# Reading the interface of a minibinder for a MarR family regulator

The target is a MarR family transcriptional regulator from Actinomycetes, and the binder is a helical miniprotein of 89 residues. All structures and binding effects here are predicted by computation, and none is an experimental finding.

Target sequence: MTDDRPDLAAMLYPLMRVLIAAETPILAAHDVSMWGYAVLTALDETPVRTQAALAAAIGADKSRIIGTLDELQAAELIERTPDPDDRRVRLLSITAKGRRVRRAVRKGIRAYEDELLSSVPAADRAGFLRSLRALSGR

Starting binder: SELIKLIENMDKRQKDLYDFLLHIFKNLYKQSKSKEFRNILIDYFIGDLLYFFGPSNPEIKKVVERIKNSSPETKKKVVEELFKWDESQ

Backbone model:
Amino acid sequence: MTDDRPDLAAMLYPLMRVLIAAETPILAAHDVSMWGYAVLTALDETPVRTQAALAAAIGADKSRIIGTLDELQAAELIERTPDPDDRRVRLLSITAKGRRVRRAVRKGIRAYEDELLSSVPAADRAGFLRSLRALSGR
Amino acid sequence: SELIKLIENMDKRQKDLYDFLLHIFKNLYKQSKSKEFRNILIDYFIGDLLYFFGPSNPEIKKVVERIKNSSPETKKKVVEELFKWDESQ
């Protein structure tokens, strides 16, 4: 009956590829990497303020996050300052410029996502998003 | 190692994307408890390499297509070499 559907991974992997591929030129237009955008998003949306907490939050390894933070700081999108209570800890914050870049990238990504979702009947879109949040724990 | 050299010669934006994809795959792979599921993840990652890098890199396309057509054990060895190289960086 309805058990003939593909495995969820077989359906989701092509979708993930399309989404990531669409993000690449948008990120390039703003000179921000995939990891750079993930960092800016985490700093803008969550109470993450240390490098260790940030790496854990976005699922990045330490070597990746260090280089990404250097690039973002050089572009003035983030700031790093020593923690006054522990000088070995760096506190991270997004700058006003960083928020503007993040918003511009997000706007481009969301425009593509809205176009993609327009092929789904309007009655199904809310349910689809609700199910994704439930399954991903978001 | 032929694949590793080709990846190293990609431009910075392509290498950043590769590193992002490898990291996601590695995390899923190491969390998997099933040999069968690990083999499925390997096949999906090989598909990612072809999808994202094959169109602009004919030599990568050729090497990755050869890997795609190889045994699961050969694919596993290739993937483990990629992990080892990444960890040595």
């Amino acid at each position: 009956m309805t058990d003939d559907r593909p495995d969820l991974a077989a359906m989701l992997y092509p979708l993930m590829r399309v989404l990531i591929a669409a993000e690449t030129p948008i990120l390039a237009a703003h000179d921000v990497s995939m990891w750079g955008y993930a960092v800016l998003t985490a700093l803008d949306e969550t109470p993450v303020r240390t490098q260790a907490a940030l790496a854990a939050a976005i699922g990045a390894d330490k070597s990746r996050i260090i280089g990404t933070l250097d690039e973002l700081q050089a572009a003035e999108l983030i700031e790093r300052t020593p923690d006054p209570d522990d000088r070995r800890v760096r506190l991270l914050s997004i700058t006003a410029k960083g928020r503007r870049v993040r918003r511009a990238v997000r706007k481009g990504i969301r425009a593509y996502e809205d176009e993609l979702l327009s092929s789904v009947p309007a009655a199904d879109r809310a349910g689809f998003l609700r199910s994704l949040r439930a399954l991903s724990g978001r | 190692s032929e694949l590793i050299k080709l990846i190293e010669n990609m431009d910075k934006r392509q290498k950043d994307l590769y590193d992002f994809l490898l990291h996601i795959f590695k995390n899923l792979y190491k969390q998997s408890k099933s040999k069968e599921f690990r083999n499925i993840l390997i096949d999906y990652f090989i598909g990612d390499l072809l999808y994202f890098f094959g169109p602009s890199n004919p030599e990568i396309k050729k090497v990755v297509e050869r890997i795609k057509n190889s045994s699961p054990e050969t694919k596993k060895k290739v993937v483990e070499e990629l992990f080892k190289w990444d960890e040595s960086q």

The starting design sits on the target through its second and third helices. On helix 2, Phe20 lies against target Met34 and Trp35, while His23 touches target Trp35, Ala60 and Asp61. His23 and Asn27 both hydrogen-bond to the backbone of target Gly59, in a loop. Arg13 reaches target Ala28 and Val32, and Asp16 rests on target Ser33. Lys12 and Asp19 form salt bridges with target Glu71 and Arg64, respectively.

On binder helix 3, Tyr44 meets target Ala9, Ala10, Tyr13 and Arg17. Asp48 pairs with that arginine, Tyr51 leans on it, and Phe52 covers it along with target Ile20 and Ala21.

Every mutation is in the binder. Each trial modifies the running best, initially the starting design, and is compared with it.

## Trial 1: Leu17Phe/Asp19Asn

Following Leu17Phe/Asp19Asn, predicted binding is reduced. On helix 2, Phe17 presses on target Ile20 and Met34, which leucine only brushed. Neutral Asn19, however, gives up the salt bridge to target Arg64 and merely grazes that residue and Trp35. The lost charge pair may outweigh the added packing, but the two effects cannot be separated. Neither mutation is kept.

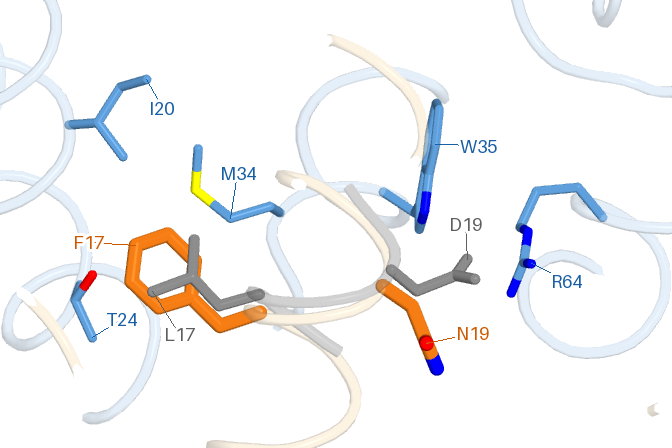
Leu17Phe/Asp19Asn near target Ile20, Met34, Trp35 and Arg64, with old side chains gray, new ones orange and target residues blue. Here and below, any dashes link polar atoms that lie close in one sampled model; the text goes by what most predictions agree on, which may be fewer bonds.

## Trial 2: Arg13Leu/Phe20Leu

The Arg13Leu/Phe20Leu variant is predicted to bind more loosely than the running best. Leu13 still touches target Ala28, but its hydrocarbon side chain cannot replace arginine's hydrogen bond to the Val32 backbone. Leu20 offers target Met34 and Trp35 less surface than the ring did, and binder Asn27 loses its bond to target Gly59. Either mutation could contribute, and both are dropped.

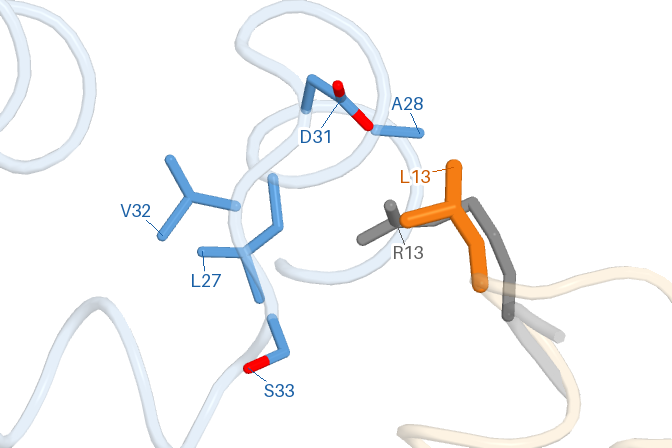
Arg13Leu beside target Ala28, Val32 and Ser33.

## Trial 3: Leu41Phe/Phe52Lys

With Leu41Phe/Phe52Lys in place, the modelled binder holds the target far more loosely. Both positions are on helix 3. Leu41 only skimmed target Tyr13, but Phe52 covered target Arg17, Ile20 and Ala21. Neither replacement makes a lasting contact, and the binder shifts position. Lysine seems a poor match for a greasy patch bordered by arginine, although Phe41 may share the blame. The pair is discarded.

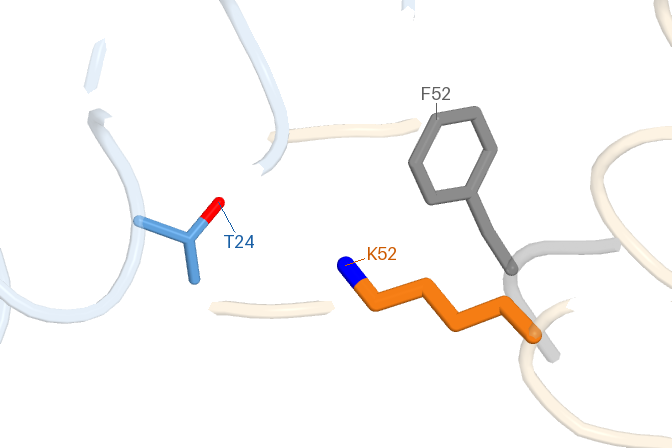
Phe52Lys near target Thr24, with the old binder laid onto the new pose.

## Trial 4: Arg13Leu/Tyr44Ile

After Arg13Leu/Tyr44Ile, predicted binding falls sharply. Leu13 lies on target Thr24 and Ala28, again without the bond to Val32. Ile44 retains only target Tyr13, losing tyrosine's packing on Ala9 and the hydrogen bonds with Ala10 and Arg17. Weakening the hold of both helices at once plausibly explains the large drop. The running best stands.

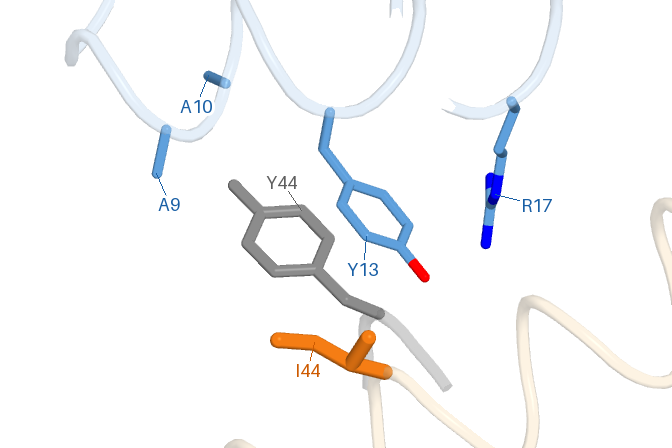
Tyr44Ile among target Ala9, Ala10, Tyr13 and Arg17.

## Trial 5: Leu41Ile

Leu41Ile gives a binder that is expected to be looser than the running best. The faint contact with target Tyr13 disappears, and the backbone bond to target Arg17 passes from binder Tyr44 to Gly47. Binder Asp48 gains a hydrogen bond to target Tyr13. The contacts give no clear reason for the decline, though branching close to the backbone may reseat helix 3. Leu41 stays.

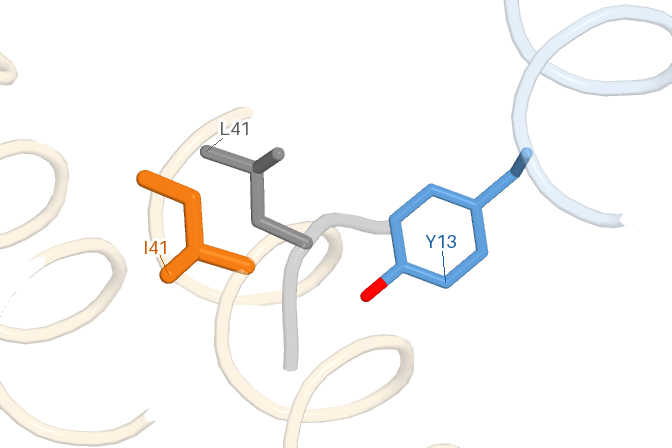
Leu41Ile next to target Tyr13.

## Trial 6: Phe20Tyr

Once Phe20Tyr is introduced, the binder is expected to bind about as before. Tyrosine rests on target Met34 and Trp35 just as phenylalanine does, and its hydroxyl finds no partner on the target. The shared aromatic ring appears to do the work, and Phe20 is retained.

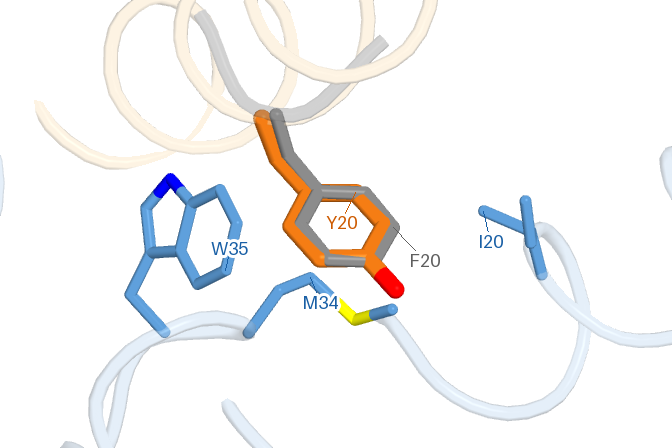
Phe20Tyr with target Ile20, Met34 and Trp35.

## Trial 7: Leu28Met

Following Leu28Met, computed binding is essentially unaltered. Both side chains at this helix 2 position only graze target Tyr13. Methionine is more flexible but similar in size and hydrophobicity, which probably makes the exchange harmless. It is not carried forward.

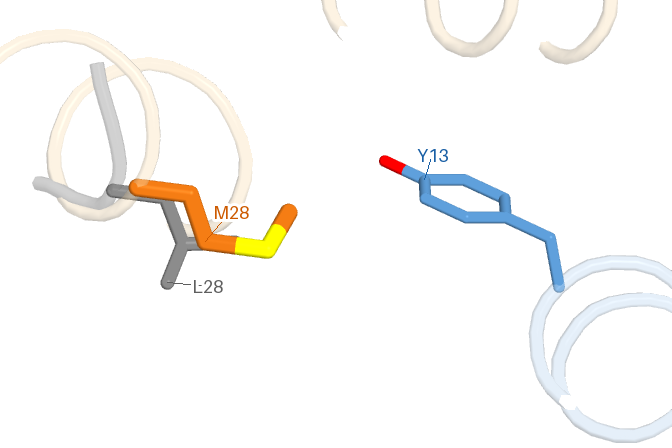
Leu28Met near target Tyr13.

## Trial 8: Asp86Glu

The Asp86Glu variant is predicted to be on par with the running best. Asp86, on helix 5, has no persistent target contact here. The longer glutamate just reaches target Arg64 but forms no salt bridge, and so light a touch apparently adds little. Asp86 remains.

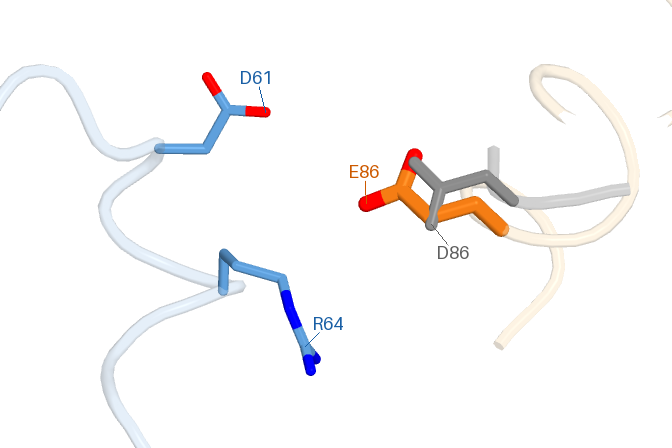
Asp86Glu near target Asp61 and Arg64.

## Trial 9: Asp48Asn/Phe52Tyr

Carrying Asp48Asn/Phe52Tyr, the binder is predicted to bind much more loosely. Asn48 hydrogen-bonds to target Tyr13 and Arg17, but the salt bridge is gone. Tyr52 preserves the ring's packing and adds a bond to the backbone of target Arg17. The new hydrogen bonds may be poor compensation for the missing negative charge, though neither mutation is tested alone. Both are set aside.

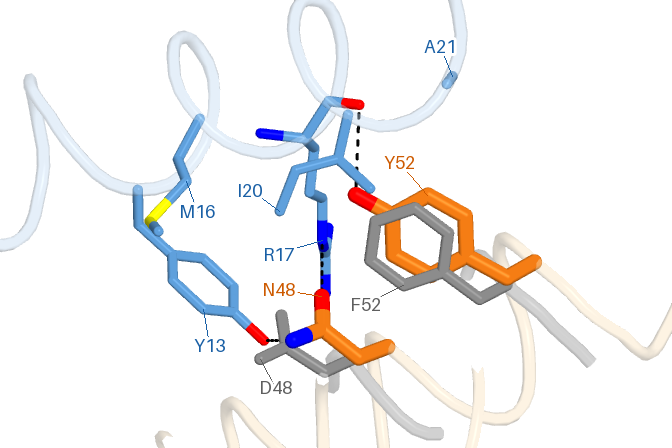
Asp48Asn/Phe52Tyr facing target Tyr13, Arg17, Ile20 and Ala21.

## Trial 10: Phe20Tyr/Asp48Glu

With Phe20Tyr/Asp48Glu, predicted binding is greatly reduced. No reliable placement on the target emerges, so there are no new contacts to interpret. Phe20Tyr alone was neutral in trial 6, which points to Asp48Glu or to the combination. Glutamate keeps the charge, but its extra length may fit badly beside target Arg17. The running best is unchanged.

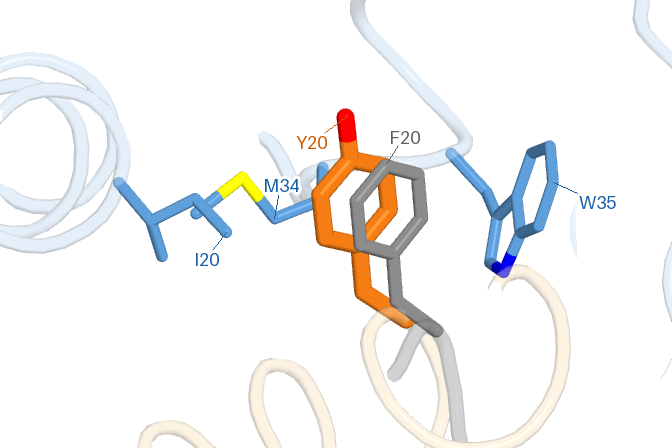
Phe20Tyr shown with target Ile20, Met34 and Trp35.

## Trial 11: Phe20Leu

Phe20Leu by itself is expected to leave the binder looser than the running best. Leucine still meets target Met34 and Trp35, but binder His23 loses target Asp61, and binder Asn27 loses target Gly59, as in trial 2. A broad ring at position 20 may help seat the rest of helix 2 against the loop. Phe20 stays.

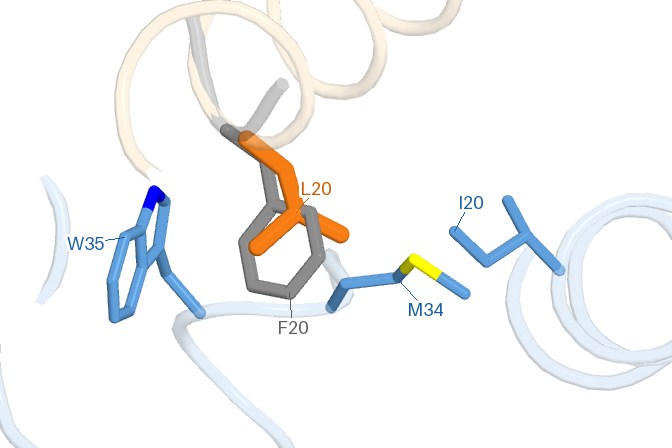
Phe20Leu against target Met34 and Trp35, with Ile20 nearby.

## Trial 12: Tyr51Trp

Once Tyr51Trp is made, the modelled complex is weaker. Tryptophan leans on target Arg17 as tyrosine did, so its larger ring gains no new partner. Across the interface, binder Asp19 stops packing against target Arg64. The extra bulk may nudge the binder, but the contacts do not settle the cause. Tyr51 is retained.

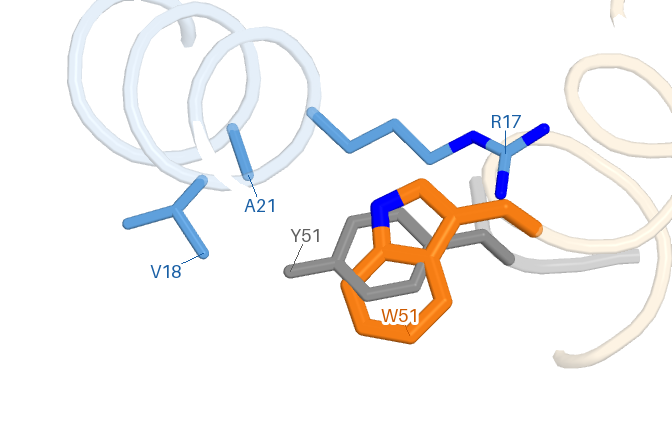
Tyr51Trp beside target Arg17, Val18 and Ala21.

## Trial 13: Phe20Asp

Following Phe20Asp, the expected affinity drops. Aspartate still touches target Met34 and Trp35 and gains a hydrogen bond to the Met34 backbone. Meanwhile, binder Asp19 loses its salt bridge to target Arg64, and binder Asp16 leaves target Ser33. A small charged group is probably a poor substitute for a ring on these hydrophobic side chains. The mutation is dropped.

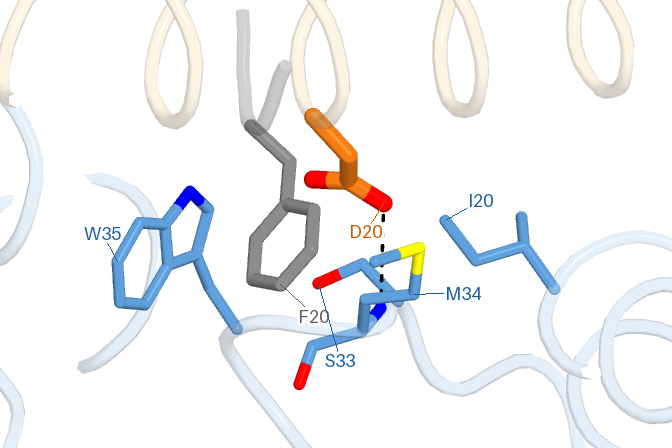
Phe20Asp with target Ile20, Ser33, Met34 and Trp35.

## Trial 14: Leu28Glu

The Leu28Glu variant is predicted to be a weaker binder than the running best. Glutamate loses the light touch on target Tyr13, and binder Tyr44 loses its bond to the backbone of target Ala10. Since methionine was tolerated here, the charge may disturb the binder's own packing. Leu28 remains.

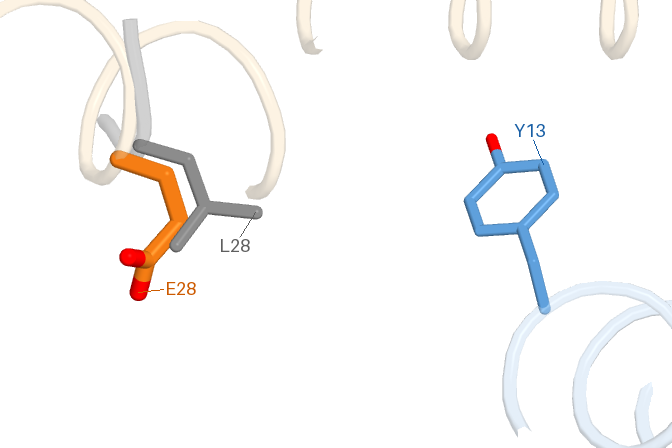
Leu28Glu near target Tyr13.

## Trial 15: Tyr51Lys

With Tyr51Lys in place, predicted binding is much as before. Lysine still lies along target Arg17, presumably through its hydrocarbon stem, so a ring seems optional here. Binder Asp16 gains hydrogen bonds to target Ser33 and Met34, while His23 and Asn27 lose contacts around the target's Gly59 loop. These changes may cancel out, and the mutation is not kept.

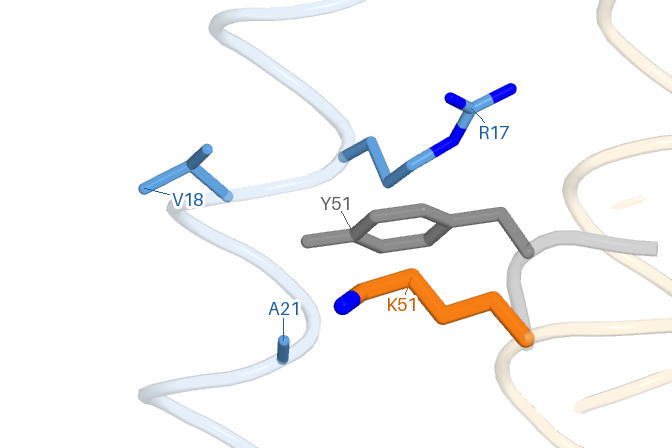
Tyr51Lys beside target Arg17, Val18 and Ala21.

## Trial 16: Asp19Ser

Following Asp19Ser, predicted binding is enhanced. Serine trades the salt bridge with target Arg64 for hydrogen bonds to both Trp35 and Arg64. Nearby, binder Asp16 now packs against target Met34 and bonds to its backbone. The short hydroxyl side chain seems to fit where asparagine, in trial 1, made only glancing contact, so charge loss alone is an unlikely explanation for that earlier result. This variant becomes the running best.

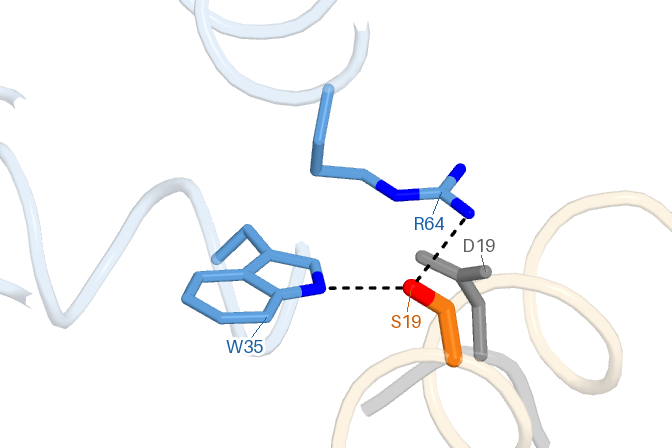
Asp19Ser with target Trp35 and Arg64.

## Trial 17: His23Asn/Phe52Tyr

Built on the Ser19 design, the His23Asn/Phe52Tyr variant is predicted to bind more tightly than the running best. Asn23 stops packing on target Gly59 but keeps the hydrogen bond to its backbone and the contact with Trp35. Tyr52 covers target Arg17, Ile20 and Ala21 as phenylalanine did. The contacts do not explain the gain, and neither mutation can be credited alone. Tyrosine's acceptability here does make Asp48Asn the likelier culprit in trial 9. Both mutations join the running best.

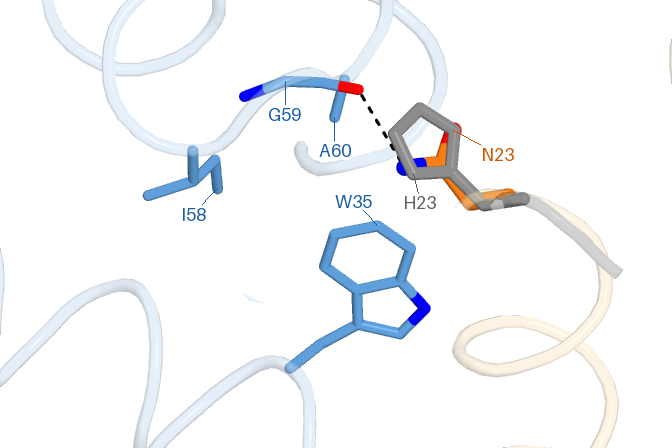
His23Asn near target Trp35, Ile58, Gly59 and Ala60.

## Trial 18: Asp16Ser/Asn23Phe

Once Asp16Ser/Asn23Phe is introduced, the binder is predicted to hold the target far more loosely. Asp16 was bonded to the backbone of target Met34 and Trp35, which serine hardly reaches. Phe23 lies on target Trp35, Gly59 and Ala60 but cannot hydrogen-bond through its side chain, and binder Asn27 also loses its bond to Gly59. Added hydrophobic contact apparently cannot replace the polar links at both sites. Both mutations are discarded.

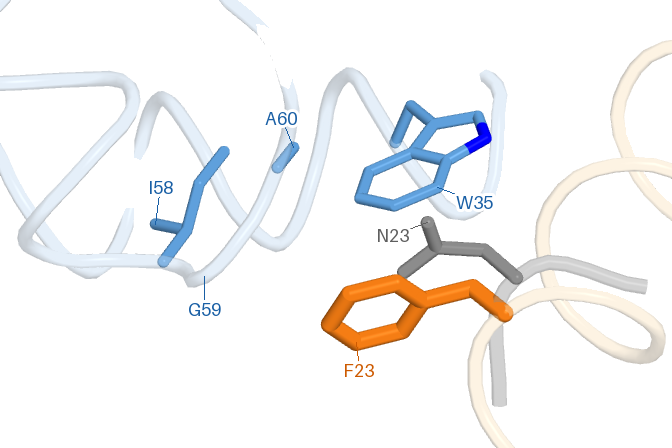
Asn23Phe near target Trp35, Ile58, Gly59 and Ala60.

## Trial 19: Leu28Phe

After Leu28Phe, computed binding is reduced. Neither side chain touches the target consistently in this design, so interface contacts offer no explanation. A rigid ring may crowd the binder's own helices where leucine fits. Leu28 is retained.

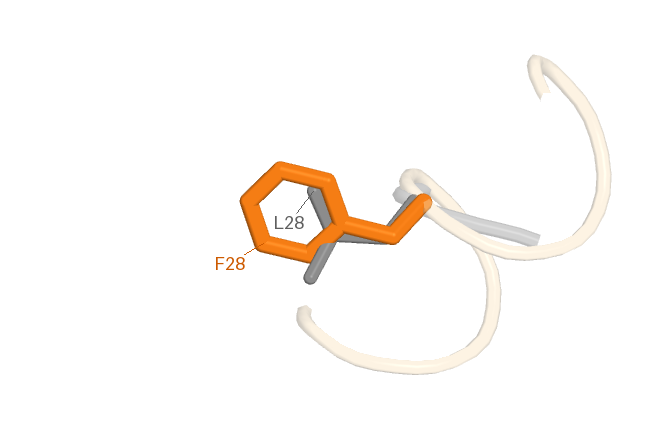
Leu28Phe, with no target residue close enough to be drawn.

## The resulting design

The overall best is the design from trial 17, carrying Asp19Ser/His23Asn/Phe52Tyr. It is predicted to bind far better than the start, with a confidently modelled interface. In that model, binder Leu21 also contacts target Ile20, and binder Asp86 forms a salt bridge with target Arg64.

Final binder: SELIKLIENMDKRQKDLYSFLLNIFKNLYKQSKSKEFRNILIDYFIGDLLYYFGPSNPEIKKVVERIKNSSPETKKKVVEELFKWDESQ

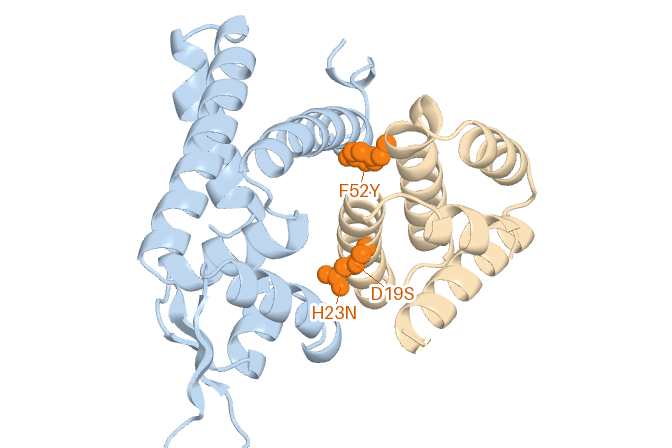
The whole final complex, with the target pale blue, the binder pale orange and side chains that differ from the start as orange spheres.

## What this target wants from a binder

On binder helix 2, the predictions favor an aromatic ring at position 20, either phenylalanine or tyrosine, over target Met34 and Trp35. Around it they favor compact polar residues: Ser19 for target Trp35 and Arg64, Asp16 for the backbone of target Met34 and Trp35, and Asn23 and Asn27 for that of target Gly59. Arg13 and Lys12 extend the interface to target Val32 and Glu71.

On helix 3, the predictions favor Tyr44 along target Ala9 and Tyr13, a short acidic side chain at position 48 for target Arg17, and a ring at position 52 over target Arg17, Ile20 and Ala21. The evidence for positions 13, 16, 23, 44, 48 and 52 comes from paired mutations, so their individual weights remain uncertain. Position 51 accepts tyrosine or lysine.

The predictions argue against leucine or aspartate at position 20, tryptophan at 51, and trading backbone hydrogen bonds for hydrophobic bulk. They also discourage treating residues with little target contact as free to change: leucine is favored at 41, and leucine or methionine at 28.